Substitutions in a nanobody against an IS30 family transposase

The target is an IS30 family transposase from Rhizobiaceae, and the sequence used may be a single domain of it. The site is mostly helical, taking in A71, F72, V145, H149 and the stretch from A165 to R173. Strand residues W24, Y50 and V52 and loop residues P74 to P76 also contribute. All structures and binding effects described here are computed, and none has been measured.

Target sequence: MIPLDYRISQRPDFIGDRSQFGHWEGDLLIARRELGDTNVTSLVERKSRYTVMIKNRSRHSRPIIDKIIDAFSPLPAFARQSFTFDRGTEFRGFRALEDGIGARSWFCDPNSPWQKGAVENTNKRIRRFMPGDTDLSNVAQQQLVDLAHHLNSLPRKCLGYKTPAEVFMAHLRECG

Starting nanobody: EVQLVESGGGLVQAGGSLRLSCVASGISISGNILAWYRQPPGNERDWVATISRRGTEYADSVKGRFTVSRDNAKNTLYLQMNSLEPEDTATYYCWDIYNWIWGQGTLVTVSS

The predicted pose of the binder on its target:
């Protein structure tokens, strides 16, 4: 059960309105059960729509969280302030994010995908390239990097036709 | 395999110069947004400079002293550091944000 103080109702309003940089949404892309436990963490920075994708060989929470820590630990703290997840058991290791990189976790209400709208939108884009019947065990991490690169280099109307990469880097420069 | 490898760091006296290199392999740097960051001892990584198709940008603390450039034929990003000060002492990293990859870092020590 997710503690009350980690539930999205307790998240400060400034994170919810996407006005501040460094707040991420996370979700898992899971293959059909017969294709095994391989899955992909998709992470989207809320202000810039910047996307990071990480391959996992297991649905166990601690290895999944550890890979997020490894991917984000090189960033300055202002760029990795919080992560918002659904209440999946795969994110039950969330305290390790705070211990490892100081990032606060927030958990959506059940059956409330609009509370993670940026990552849900990005997952739809990802699924065009990796439909639900994709055997994720056959997808190398570099292929996920290449797909994220493609998505991060597309101009977005919601960003005034700038790319997620351009907006993300601009914020890194302003706060550093 | 994609990697970035920094080199050119070392010990230099205040007022001196160094040129750092970041060699990319497995990707082309042409057209990418690339950055230099530095991590002073005991501190977080700080932004130093960015190069993109739109040009170059610099942190205020290094403007006029540092120049970022790239050589697409050699697939290499450079940081020319002039008029070095002890406050420039740090491990310097290059970063390709599209590929989400950092180099291993190269240490610059500026002595008074």
């Amino acid at each position: 059960m997710i503690p009350l103080d980690y539930r999205i109702s307790q998240r400060p309003d400034f994170i919810g309105d996407r006005s501040q940089f460094g707040h991420w949404e996370g979700d898992l892309l899971i293959a059909r059960r017969e294709l095994g436990d391989t899955n992909v963490t998709s992470l989207v920075e809320r202000k810039s729509r910047y996307t990071v994708m990480i391959k996992n060989r297991s649905r166990h929470s601690r290895p999944i969280i550890d890979k997020i820590i490894d991917a984000f630990s090189p960033l300055p703290a202002f760029a990795r302030q919080s992560f918002t997840f659904d209440r999946g058991t795969e994110f039950r290791g969330f305290r390790a994010l705070e211990d490892g990189i100081g990032a606060r976790s927030w958990f959506c209400d059940p059956n409330s995908p609009w509370q993670k709208g940026a990552v849900e939108n990005t997952n739809k884009r990802i699924r065009r390239f990796m439909p639900g019947d994709t055997d994720l065990s056959n997808v190398a991490q570099q292929q996920l990097v290449d797909l994220a690169h493609h998505l991060n280099s597309l101009p977005r109307k919601c960003l005034g036709y700038k790319t997620p990469a351009e907006v993300f880097m601009a914020h890194l420069r302003e706060c550093g | 395999e994609v990697q970035l490898v920094e080199s050119g760091g070392g010990l230099v006296q205040a007022g001196g110069s160094l040129r750092l290199s970041c060699v990319a392999s497995g990707i082309s740097i042409s057209g990418n947004i690339l950055a230099w960051y530095r991590q002073p001892p005991g501190n977080e990584r700080d932004w130093v400079a960015t190069i993109s198709r739109r040009g170059t940008e610099y942190a205020d603390s290094v403007k006029g002293r540092f120049t970022v450039s790239r050589d697409n034929a050699k697939n290499t990003l450079y940081l020319q550091m002039n008029s070095l000060e002890p406050e420039d002492t740090a491990t310097y990293y290059c970063w390709d944000i599209y590929n989400w990859i950092w180099g291993q870092g190269t240490l610059v020590t500026v002595s008074s």

Positions are numbered sequentially along each chain, without an antibody numbering scheme. In the starting model, the binder's CDR3 covers the target's hydrophobic residues, while CDR2 forms salt bridges with target E166 and R173. Each candidate is built on the running best and compared with it, beginning with the starting nanobody.

The first candidate, A35M/Y98L/W100I, gives a large predicted loss. In the starting design, A35 in CDR1 grazes target M169 and Y98 in CDR3 lies against target H149 and A165. Binder W100 nestles among target W24, Y50, V52, F72, L75 and F168 and hydrogen bonds to the backbone of A71. The candidate cannot be placed reliably on the target. Removing the tryptophan is a plausible cause, but the three substitutions cannot be separated here.

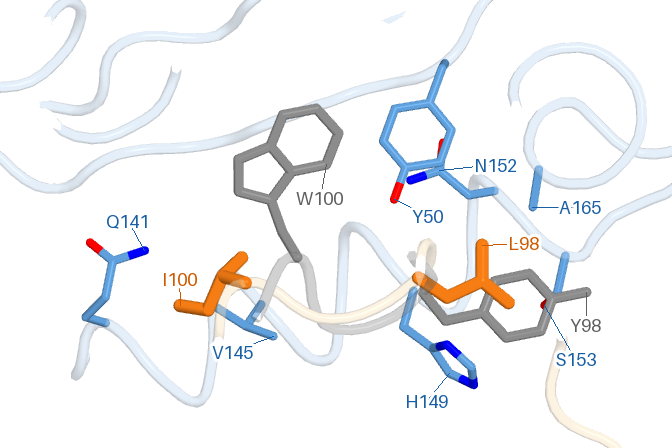
W100I and Y98L laid onto the earlier pose near target Y50, V145, H149 and A165, with old side chains gray, new ones orange and target residues blue. Each close-up shows one of several predicted models, with close polar atoms joined by dashes; a bond that most other predictions lack is treated as absent in the text.

E57K, in CDR2, leaves predicted binding about unchanged. The glutamate forms a salt bridge with target R173. Lysine cannot, but it still rests against that arginine, and binder T50 picks up a contact with target M169. The salt bridge therefore seems dispensable, and the starting design stays the running best.

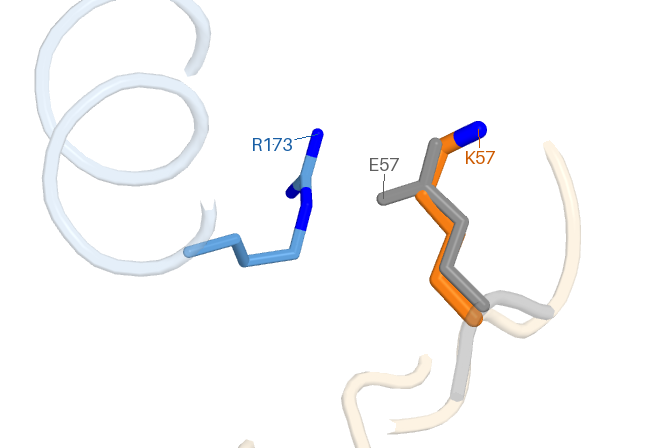
E57K beside target R173.

At the same position, E57I produces a predicted loss. The pairing with target R173 is gone, and no dependable pose emerges. Since lysine is tolerated, this spot may prefer a long, flexible side chain with a polar tip to a branched hydrocarbon.

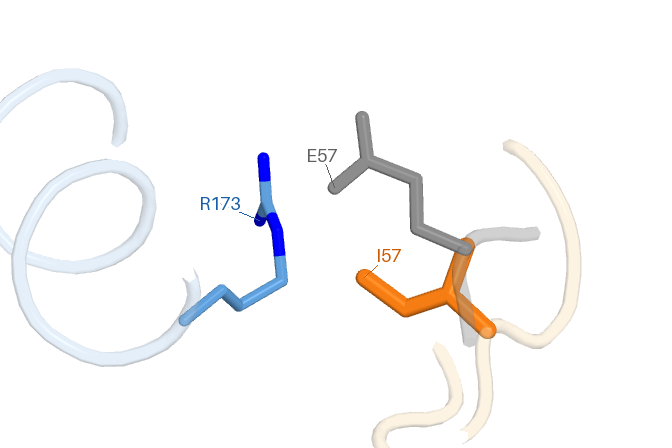
E57I with target R173.

Y98N, in CDR3, brings a large predicted gain. Tyrosine touches target H149 and A165, whereas asparagine keeps only H149. The contacts alone do not explain the gain, though a compact polar group may fit beside the histidine more easily than a bulky ring. Y98N joins the running best.

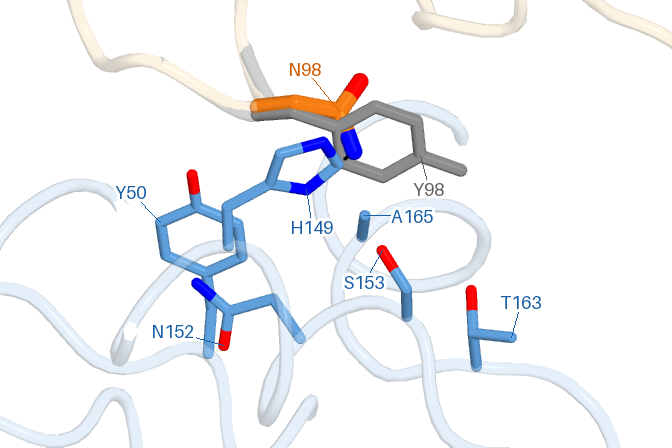
Y98N among target H149, N152, S153 and A165.

Next door, N99R results in a predicted loss. Asparagine sits against target V145; arginine keeps that contact, reaches H149 and adds a salt bridge with D146. Meanwhile binder I97 stops packing against target Y50. The long side chain may unsettle the loop, and a new salt bridge need not mean a better design.

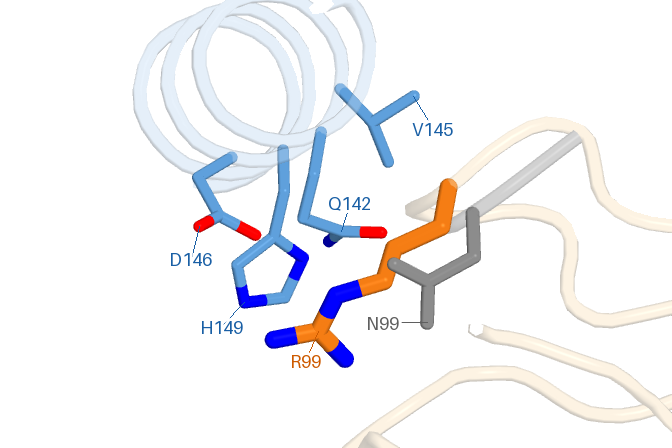
N99R near target V145, D146 and H149.

A large predicted loss follows from I97S. This CDR3 isoleucine hydrogen bonds through its backbone to target Y50 and packs against Y50, F168 and M169. With serine, the model finds no reliable pose. A small hydroxyl side chain probably leaves this greasy patch poorly filled.

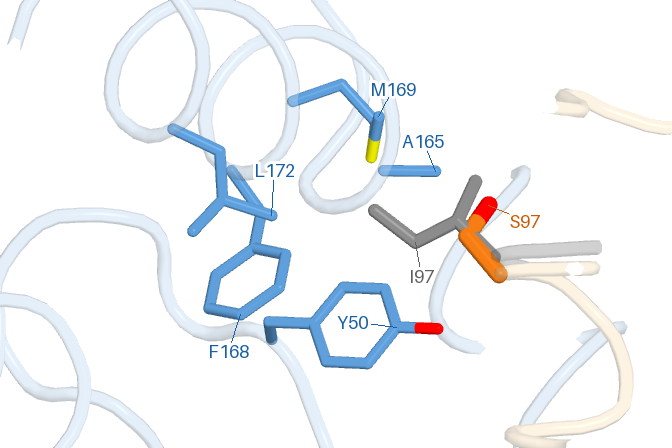
I97S facing target Y50, F168 and M169.

The candidate N32K/I33A/E57D also shows a large predicted loss. In the running best, CDR1 residue N32 hydrogen bonds to target H149, its neighbor I33 covers target A165, E166 and M169, and E57 pairs with target R173. The candidate's placement is uncertain. Alanine offers less hydrophobic surface and aspartate has a shorter reach, but no single substitution can be blamed.

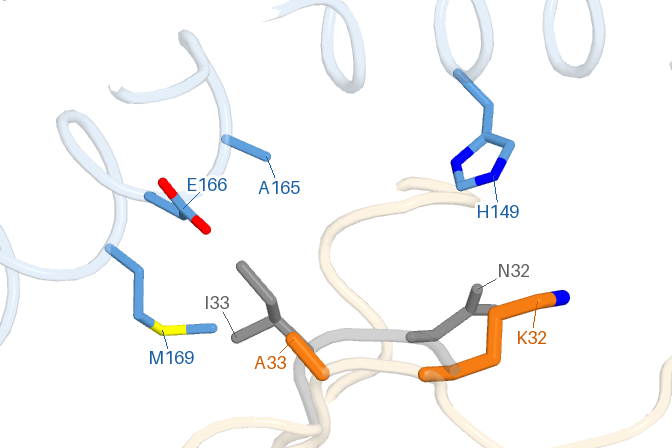
I33A and N32K near target H149, A165, E166 and M169.

With I27S/W95F/N98T, the result is a large predicted loss. Serine gives up the light touch of CDR1 residue I27 on target Q142. In CDR3, W95 lies against target L75 and L172, while the smaller phenylalanine only brushes L172. Threonine at 98 still meets target H149. Packing thins overall, though each substitution's share is unknown.

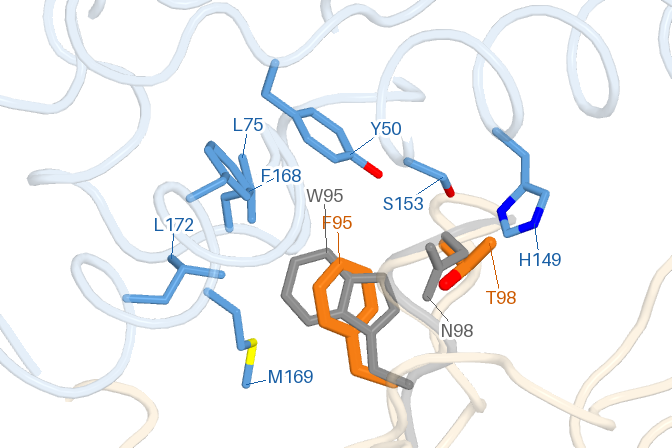
N98T and W95F near target L75, H149 and L172.

N32I on its own causes a large predicted loss. Isoleucine cannot replace the asparagine's hydrogen bond to target H149 and makes no lasting contact with the target. This suggests that position 32 needs a polar partner for the histidine.

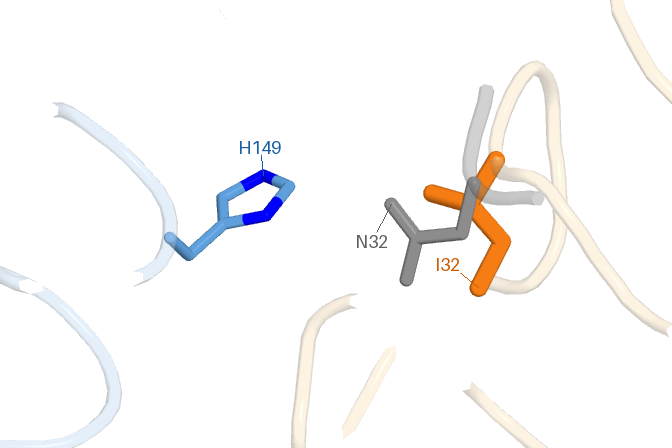
N32I beside target H149.

For I97W, the model returns a large predicted loss. The isoleucine's fit against target Y50, F168 and M169 gives way to a complex with no trustworthy pose. Tryptophan is probably too bulky. Taken with the serine result, this points to a space suited to a medium-sized hydrophobic side chain.

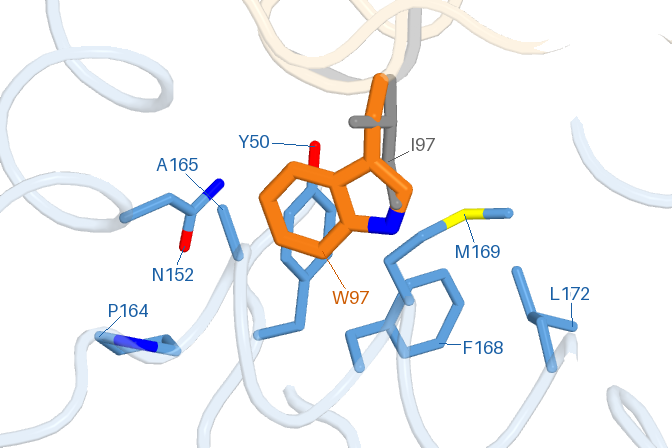
I97W laid onto the earlier pose among target Y50, A165, F168 and M169.

W100V leads to a large predicted loss, again without a reliable pose. Valine is hydrophobic, but it cannot span the pocket lined by target W24, Y50, V52, F72, L75 and F168, and its side chain has no NH to offer the A71 backbone. As the only substitution here, it supports reading W100 as an anchor.

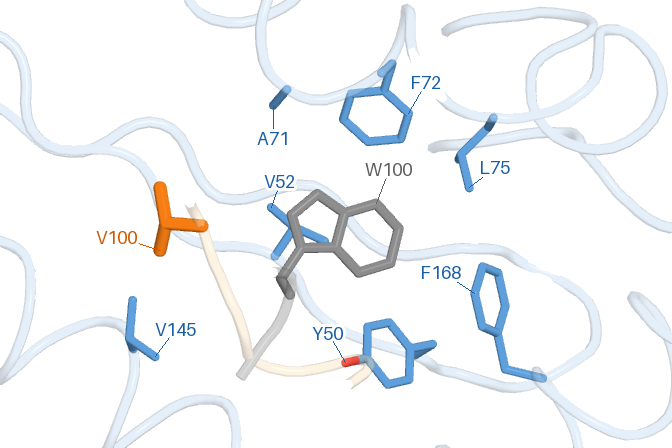
W100V laid onto the earlier pose near target Y50, V52, A71, F72, L75 and F168.

N99V gives a predicted loss. Valine keeps the asparagine's contact with target V145 and adds H149, while binder W95 gains target F168. These contacts do not account for the result. Both arginine and valine fall short, so the loop may prefer a small polar residue here.

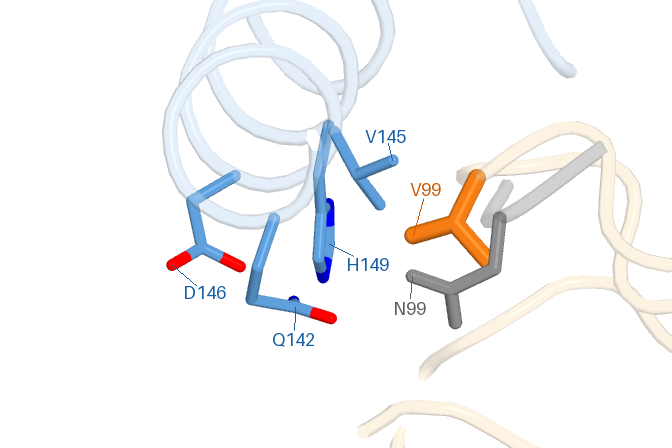
N99V near target V145 and H149.

Combining R54Y/E57Q/W100V yields a large predicted loss. The nanobody adopts a different pose, without the CDR2 salt bridges from R54 to target E166 and from E57 to target R173. Y54 instead meets target T134 and V139, and Q57 meets R128 and P131. V100, outside the tryptophan's pocket, just skims target H149. W100V is damaging alone, so this says little about the other two substitutions.

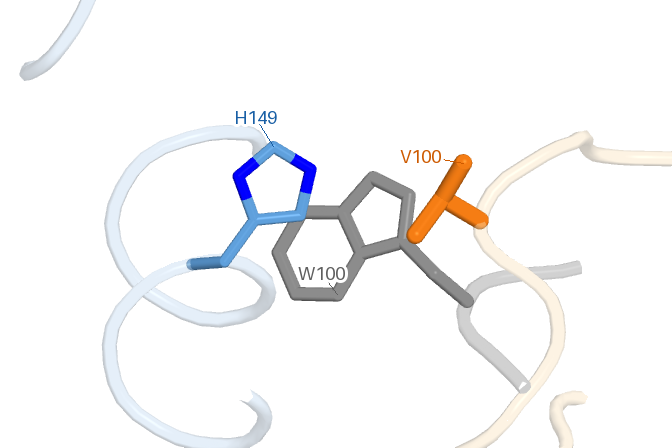
W100V near target H149, with the old binder laid onto the new pose.

N32D delivers a predicted gain. Aspartate keeps the asparagine's hydrogen bond to target H149 and also packs against it, and binder W95 gains a contact with target F168. A carboxylate of similar shape may be a better acceptor for the histidine, consistent with the loss seen for isoleucine. The running best now carries N32D/Y98N.

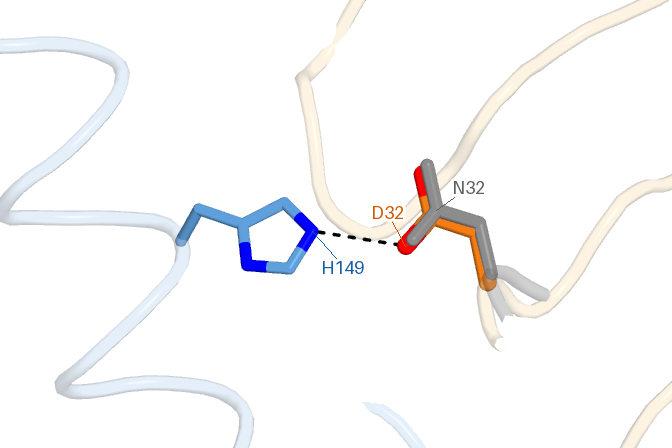
N32D with target H149.

The candidate S52D/W95F/I97V makes a predicted gain and becomes the running best. Position 52 in CDR2 has no persistent target contact before or after. Phenylalanine at 95 retains target L172 but gives up L75 and F168, and framework residue Y37 now also reaches L172. Valine at 97 preserves the backbone hydrogen bond to target Y50 and the contact with M169, and adds A165. The smaller side chains may let the surfaces settle together, but the gain belongs to the set, and W95F also appears in an earlier losing combination.

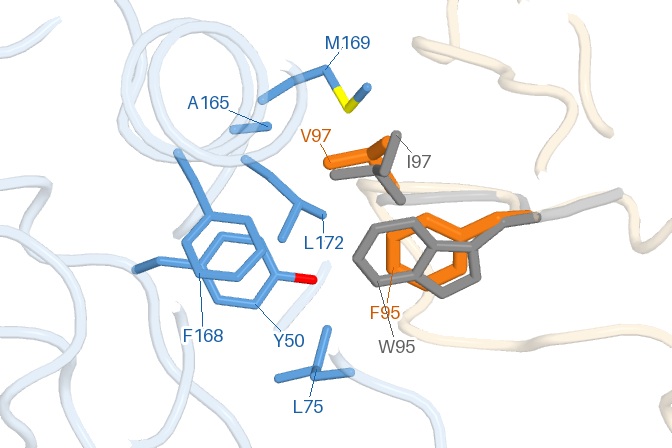
I97V and W95F among target Y50, A165, M169 and L172.

The best design overall is N32D/S52D/W95F/I97V/Y98N, a large predicted gain over the start, with a confidently modelled interface.

Final nanobody: EVQLVESGGGLVQAGGSLRLSCVASGISISGDILAWYRQPPGNERDWVATIDRRGTEYADSVKGRFTVSRDNAKNTLYLQMNSLEPEDTATYYCFDVNNWIWGQGTLVTVSS

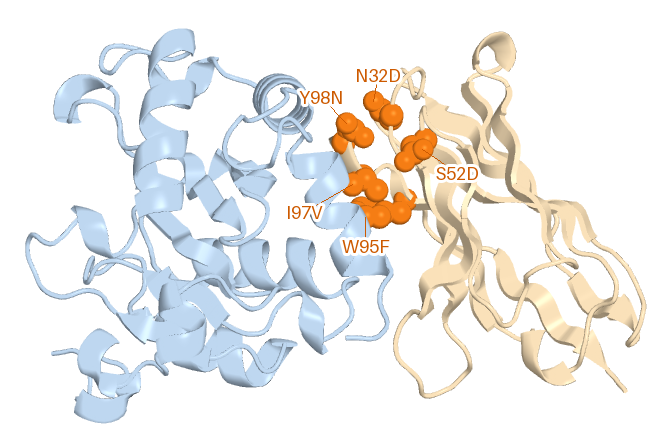
The whole final complex, with the target pale blue, the binder pale orange and the side chains that differ from the start as orange spheres.

Against this target, the predictions favor a tryptophan at binder position 100, filling the hydrophobic pocket and bonding to the target's A71 backbone. They favor a medium-sized aliphatic residue at 97, beside target Y50 and M169, and compact polar residues around target H149: aspartate at 32 and asparagine at 98 and 99. In the final model, N98 also hydrogen bonds to target S153.

Around this core, binder I33, Y37 and F95 cover the target helix bearing M169 and L172. Binder R53 now pairs with target E166, as R54 did at the start, and E57 pairs with target R173, although lysine does about as well there. The predictions disfavor shrinking W100, making 97 tiny and polar or very bulky, placing branched hydrophobic residues at 32, 57 or 99, and putting arginine at 99 despite its salt bridge.